# Side-chain changes in a minibinder for alpha-ribazole phosphatase

The target is alpha-ribazole phosphatase from Flavobacteriaceae.

Target sequence: MDIYIIRHTTPKIEKGICYGQTNLDLVENYIKEFETIRSQIPNDRIYNVISSPLKRCDLLAQEFDTEVTYDNRLKELNFGNWEMKPWNVIPSEEIDPWMKDFVNIKTPNGESYIQLASRVSDFFEELTLFKSKKDVIIVTHAGPIRSLLAKLLNIPLEKSFSIKIQYGEVFHLKKEESKLKIVSKINIS

Starting binder sequence: MREAERIIREEYGGEEAEEIIEVLEWIVLKAPGLELTEEAAEAHGAVYGTLWGVSNQAFDEEEYLDWTIQVLFRLFRRHPEAYEILREEWRRER

Every structure and outcome here is a computed prediction; nothing is measured.

## Design 1: Gln57Phe and Glu61Asp

The binder's loop residue Gln57 rests against target Tyr19 and Trp87, and hydrogen-bonds with Trp87, the Tyr19 backbone and, through its own backbone, Tyr167. Binder Glu61, in helix 4, only grazes target Lys164.

The prediction classes this double mutant as strongly affinity-reducing. No reliable bound structure emerges. Losing glutamine's side-chain hydrogen bonds may contribute, but the two mutations cannot be separated here.

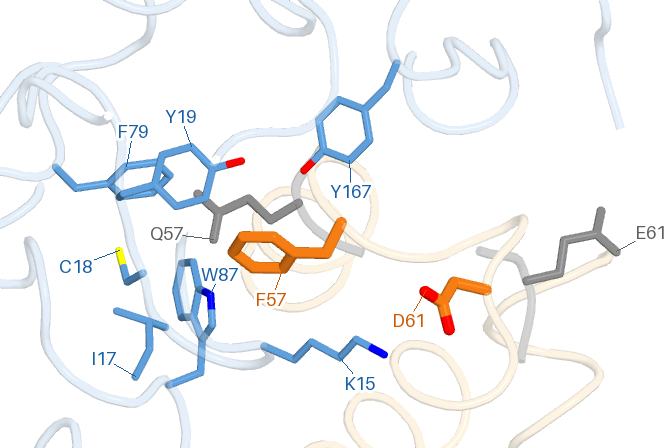
Gln57Phe and Glu61Asp, with old side chains gray, new ones orange, and target residues including Tyr19, Trp87 and Tyr167 blue. Only one of the repeated predictions is pictured each time, with dashes for its possible hydrogen bonds; the text follows the consensus of the predictions, so the two can differ.

## Design 2: Arg78Ala

Arg78, in binder helix 4, leans on target Ser92 and forms a salt bridge with target Asp96.

The Arg78Ala mutant is expected to bind less tightly than the starting design. Alanine makes no lasting contact with the target. Binder Arg74 now reaches target Asn88, but that apparently cannot make up for what Arg78 provided.

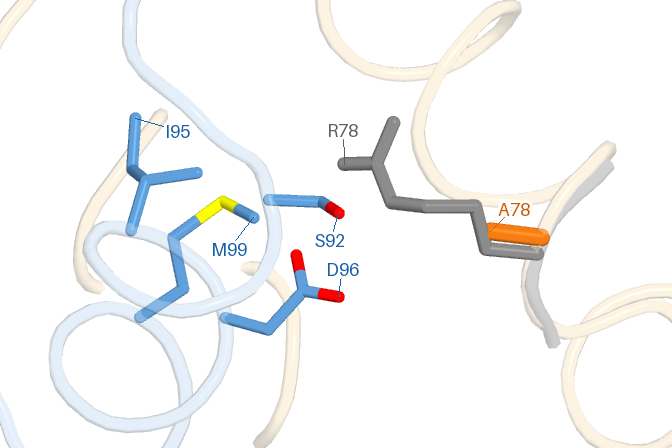
Arg78Ala beside target Ser92 and Asp96.

## Design 3: Ser55Leu

Ser55, in binder helix 3, lightly brushes target Arg146 and Phe161.

For the Ser55Leu variant, predicted binding strength shrinks sharply, and the binder cannot be placed with confidence. Perhaps leucine's branched side chain fits poorly between these neighbors. A residue with little contact is not necessarily free to change.

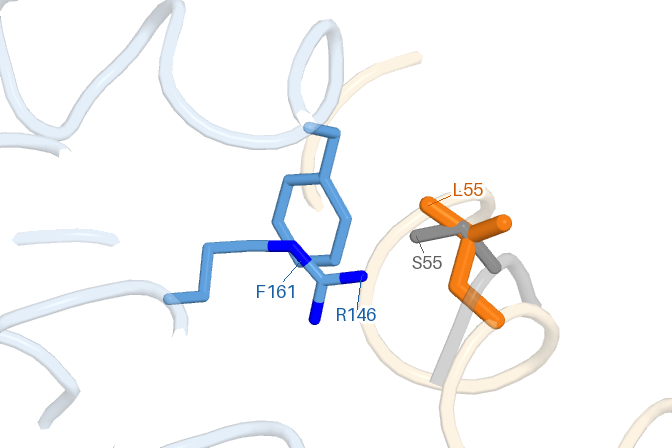
Ser55Leu with target Arg146 and Phe161.

## Design 4: Trp52Ile

Trp52, also in binder helix 3, nestles among target Leu77, Trp98, Phe102, Tyr113 and Phe161, and hydrogen-bonds to Tyr113.

Trp52Ile weakens modelled binding severely, leaving no dependable complex to inspect. Isoleucine is hydrophobic too, but it probably cannot fill this largely aromatic pocket as a broad indole ring does, and its side chain cannot donate a hydrogen bond.

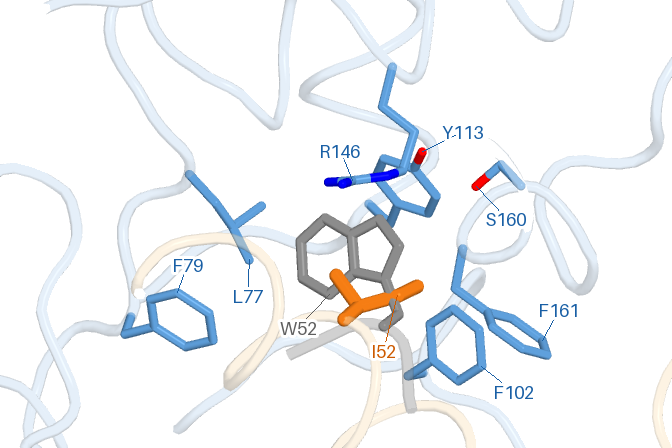
Trp52Ile among target Leu77, Phe102, Tyr113 and Phe161.

## Design 5: Arg78Glu

This mutation reverses the charge of the binder arginine that touches target Ser92 and pairs with Asp96.

The mutant's predicted classification is affinity-reducing. Glu78 hydrogen-bonds to Ser92, and binder Arg74 gains bonds to target Ser92 and the Ile90 backbone, while binder Phe59 loses target Thr10. The likely cost is trading a salt bridge for a negative charge beside the negative Asp96.

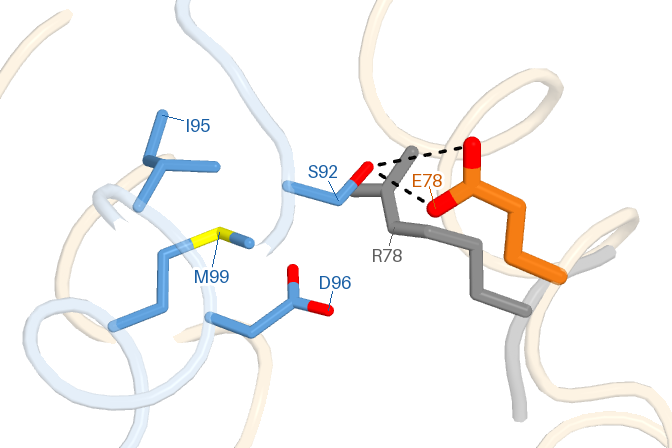
Arg78Glu near target Ser92 and Asp96.

## Design 6: Leu75Ile

Leu75, in binder helix 4, lies against target Met99.

By prediction, the Leu75Ile mutant should bind less tightly than the start, which remains the best design so far. Ile75 still meets Met99; elsewhere, binder Arg74 gains target Asn88 and binder Phe59 loses target Thr10. These contacts give no clear explanation, though isoleucine's branch next to the backbone generally suits a helix less well.

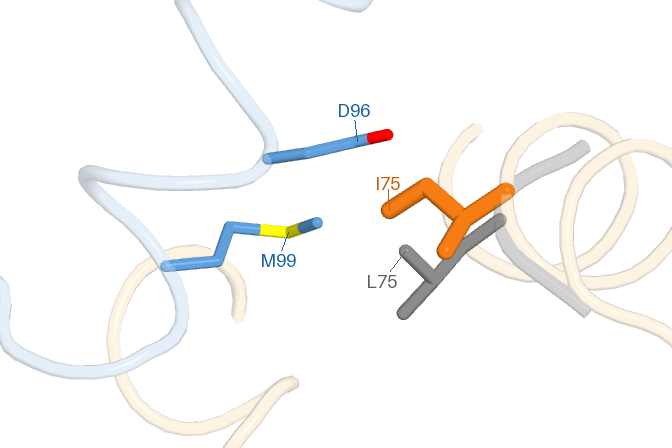
Leu75Ile with target Asp96 and Met99.

## Design 7: Thr50Ile

Thr50, in binder helix 3, also contacts target Met99.

For the Thr50Ile variant, computed binding strength grows, making it the best design so far. Ile50 touches both Met99 and target Trp87. Binder Val54 also gains Trp87, while binder Trp67 loses it. In addition, binder Gln57 reaches target Cys18, and binder Glu63 hydrogen-bonds to the target's Gly16 backbone. Replacing a hydroxyl with a larger nonpolar group plausibly covers the hydrophobic patch more fully.

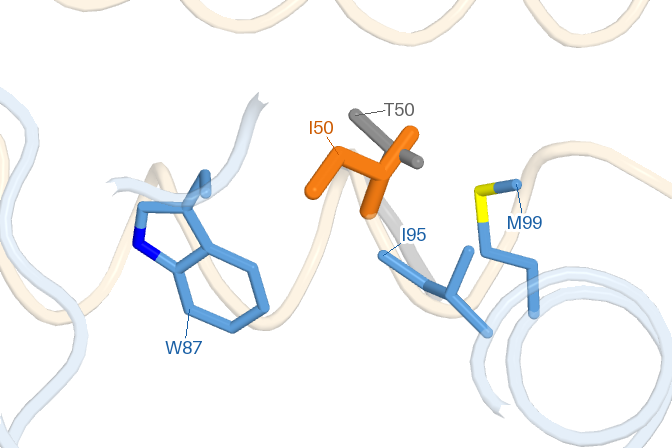
Thr50Ile with target Trp87, Ile95 and Met99.

## Design 8: Tyr48Gln and Leu51Ile

In binder helix 3, Tyr48 spreads across target Phe102, Glu158, Lys159 and Phe161, while Leu51 touches Phe161.

Together, these mutations greatly weaken predicted binding. Gln48 keeps only the phenylalanine contacts, Ile51 still meets Phe161, and binder His79 loses its hydrogen bond to target Asp96. Removing tyrosine's broad ring is a plausible cause, but neither mutation is tested alone.

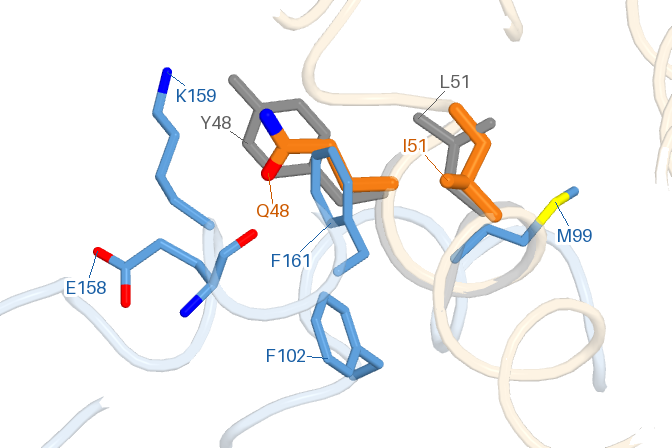
Tyr48Gln and Leu51Ile with target Phe102, Glu158, Lys159 and Phe161.

## Design 9: Ser55Glu

An acidic residue replaces binder Ser55, which has only glancing contact with target Arg146 and Phe161.

The computation classes Ser55Glu as strongly affinity-reducing and yields no trustworthy binding arrangement. A nearby arginine does not guarantee a salt bridge: glutamate may be partly buried without the geometry needed to satisfy its charge.

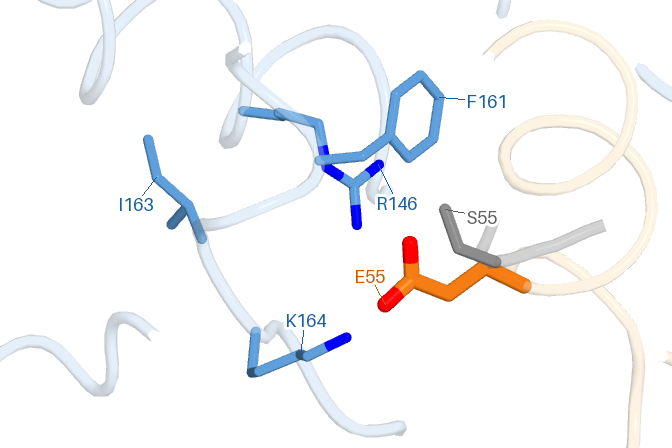
Ser55Glu with target Arg146, Phe161, Ile163 and Lys164.

## Design 10: Trp67Tyr

In the best design so far, Trp67 of binder helix 4 touches target Lys15, Gly16, Pro86 and Asn88.

The Trp67Tyr mutant is expected to bind about as well as that design and is not kept. Tyrosine retains only Lys15 and Gly16, suggesting that the Pro86 and Asn88 contacts bring little net benefit.

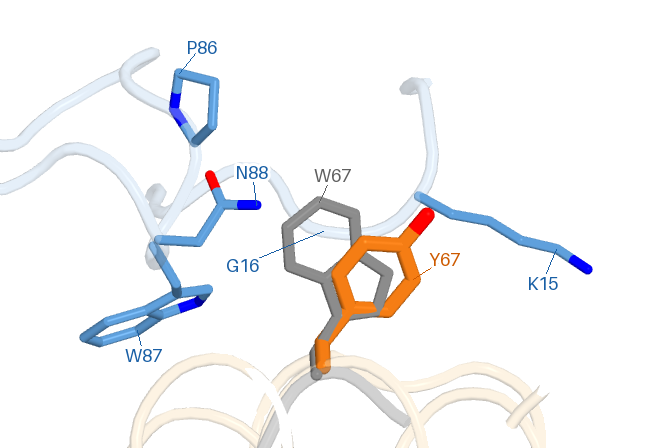
Trp67Tyr with target Lys15, Gly16, Pro86 and Asn88.

## Design 11: Trp67Thr

The same binder tryptophan, spanning target Lys15, Gly16, Pro86 and Asn88, now becomes a much smaller threonine.

For this variant, predicted binding strength grows, so Trp67Thr is carried forward with Thr50Ile. Thr67 sits against target Gly16 and Trp87, while binder Gln57 loses target Cys18. A compact side chain may settle beside Trp87 more comfortably than either aromatic ring.

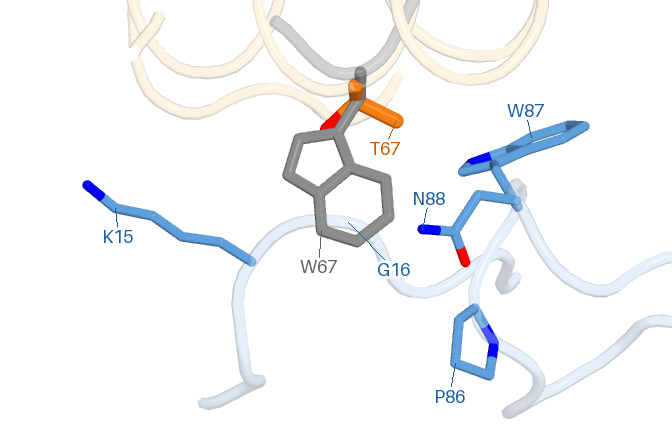
Trp67Thr with target Lys15, Gly16 and Trp87.

## Design 12: Gln57Phe

Binder Gln57, which lies against target Tyr19 and Trp87 and hydrogen-bonds with both and with Tyr167, now changes alone.

Gln57Phe weakens modelled binding and is dropped. The ring touches target Tyr19, Gly20, Glu76, Phe79 and Trp87, and the backbone bond to Tyr167 survives. The hydrogen bonds to Tyr19 and Trp87 disappear, however, as does a contact between binder Leu75 and target Asp96. Wider packing apparently cannot replace well-placed polar interactions.

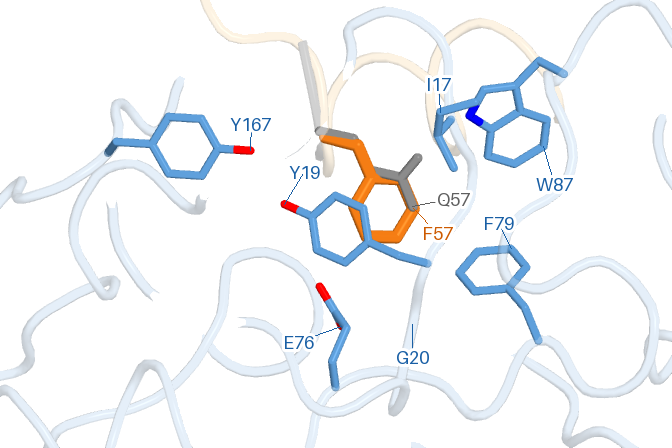
Gln57Phe among target Tyr19, Phe79, Trp87 and Tyr167.

## Design 13: Leu75Tyr and Arg78Glu

Binder Leu75 now rests on target Asp96 and Met99, while binder Arg78 touches target Ser92 and forms its salt bridge with Asp96.

The pair is classed as affinity-enhancing in the prediction, and both mutations join the best design so far. Tyr75 keeps leucine's partners, and Glu78 hydrogen-bonds to Ser92 while sitting near the like-charged Asp96. Binder Ala46 gains a backbone-to-backbone hydrogen bond with target Lys100, binder Arg74 bonds to Ser92, and binder His79 loses its bond to Asp96.

Because Arg78Glu alone is unfavorable in design 5, tyrosine's larger surface may supply the gain. Yet Leu75Tyr is not tested alone and the background has changed, so the benefit could depend on the combination.

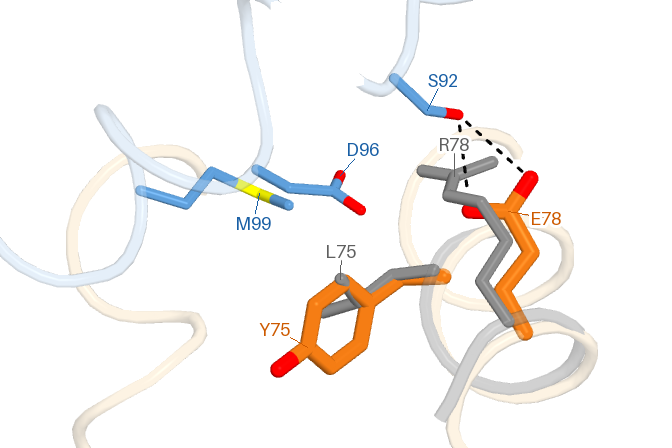
Leu75Tyr and Arg78Glu with target Ser92, Asp96 and Met99.

## Design 14: Ser55Met

In the best design so far, binder Ser55 hydrogen-bonds to target Arg146.

The Ser55Met mutant is predicted to bind about equally well, and serine stays. Methionine gives up the hydrogen bond and merely skims target Arg146, Phe161 and Lys164. Size alone therefore seems not to explain the leucine and glutamate results. A flexible, unbranched, uncharged chain may be easier to accommodate, although the backgrounds also differ.

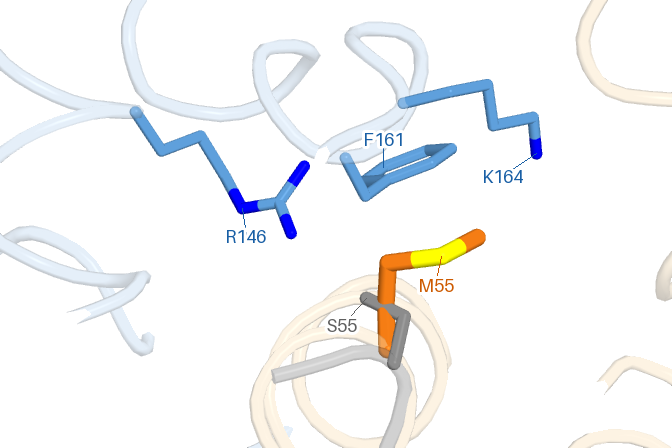
Ser55Met with target Arg146, Phe161 and Lys164.

## Design 15: Val47Ile and Asn56Ser

In binder helix 3, Val47 hardly reaches target Met99. Binder Asn56 touches target Ala142 and hydrogen-bonds to target Arg146 and, through its backbone, Arg7.

For this variant, computed binding strength holds roughly steady, and neither mutation is kept. Ile47 remains peripheral, while Ser56 loses Ala142 but preserves the hydrogen bonds, which may explain the tolerance. Binder Trp52 gains a backbone bond to Arg146 and loses contact with target Trp98.

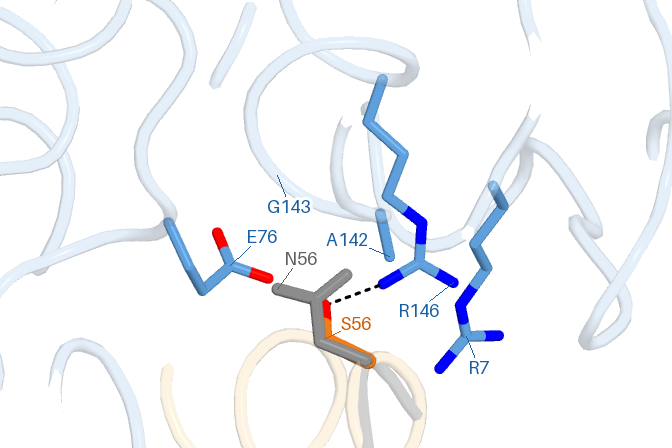
Asn56Ser with target Arg7, Ala142 and Arg146.

## The final design and what the target wants

Design 13 is the best overall. It carries Thr50Ile, Trp67Thr, Leu75Tyr and Arg78Glu, ranks far above the start in predicted binding, and has a confidently modelled interface.

Final binder sequence: MREAERIIREEYGGEEAEEIIEVLEWIVLKAPGLELTEEAAEAHGAVYGILWGVSNQAFDEEEYLDTTIQVLFRYFREHPEAYEILREEWRRER

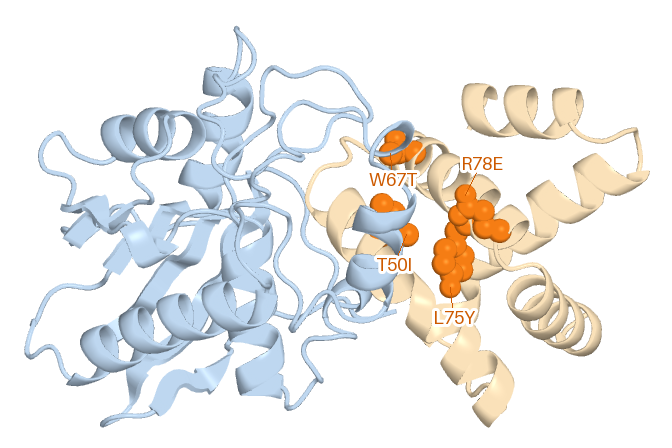
The final complex, with the target pale blue, the binder pale orange, and side chains that differ from the start as orange spheres.

The predictions favor a hydrophobic face on binder helix 3: Trp52 in the aromatic pocket, Tyr48 and Leu51 against target Phe161, and Ile50 across target Trp87 and Met99. Beside this face, they favor hydrogen bonding, with glutamine at binder position 57 and a small polar residue at 56. Position 55 accepts serine or, in the final background, methionine.

On binder helix 4, they favor compact threonine over an aromatic ring at 67, and Tyr75 together with Glu78 near target Ser92, Asp96 and Met99. With leucine at 75, arginine is the best residue tried at 78.

The predictions argue against isoleucine at binder positions 52 or 75, leucine or glutamate at 55, phenylalanine at 57, the Tyr48Gln and Leu51Ile pair, and removing the Arg78 salt bridge on its own.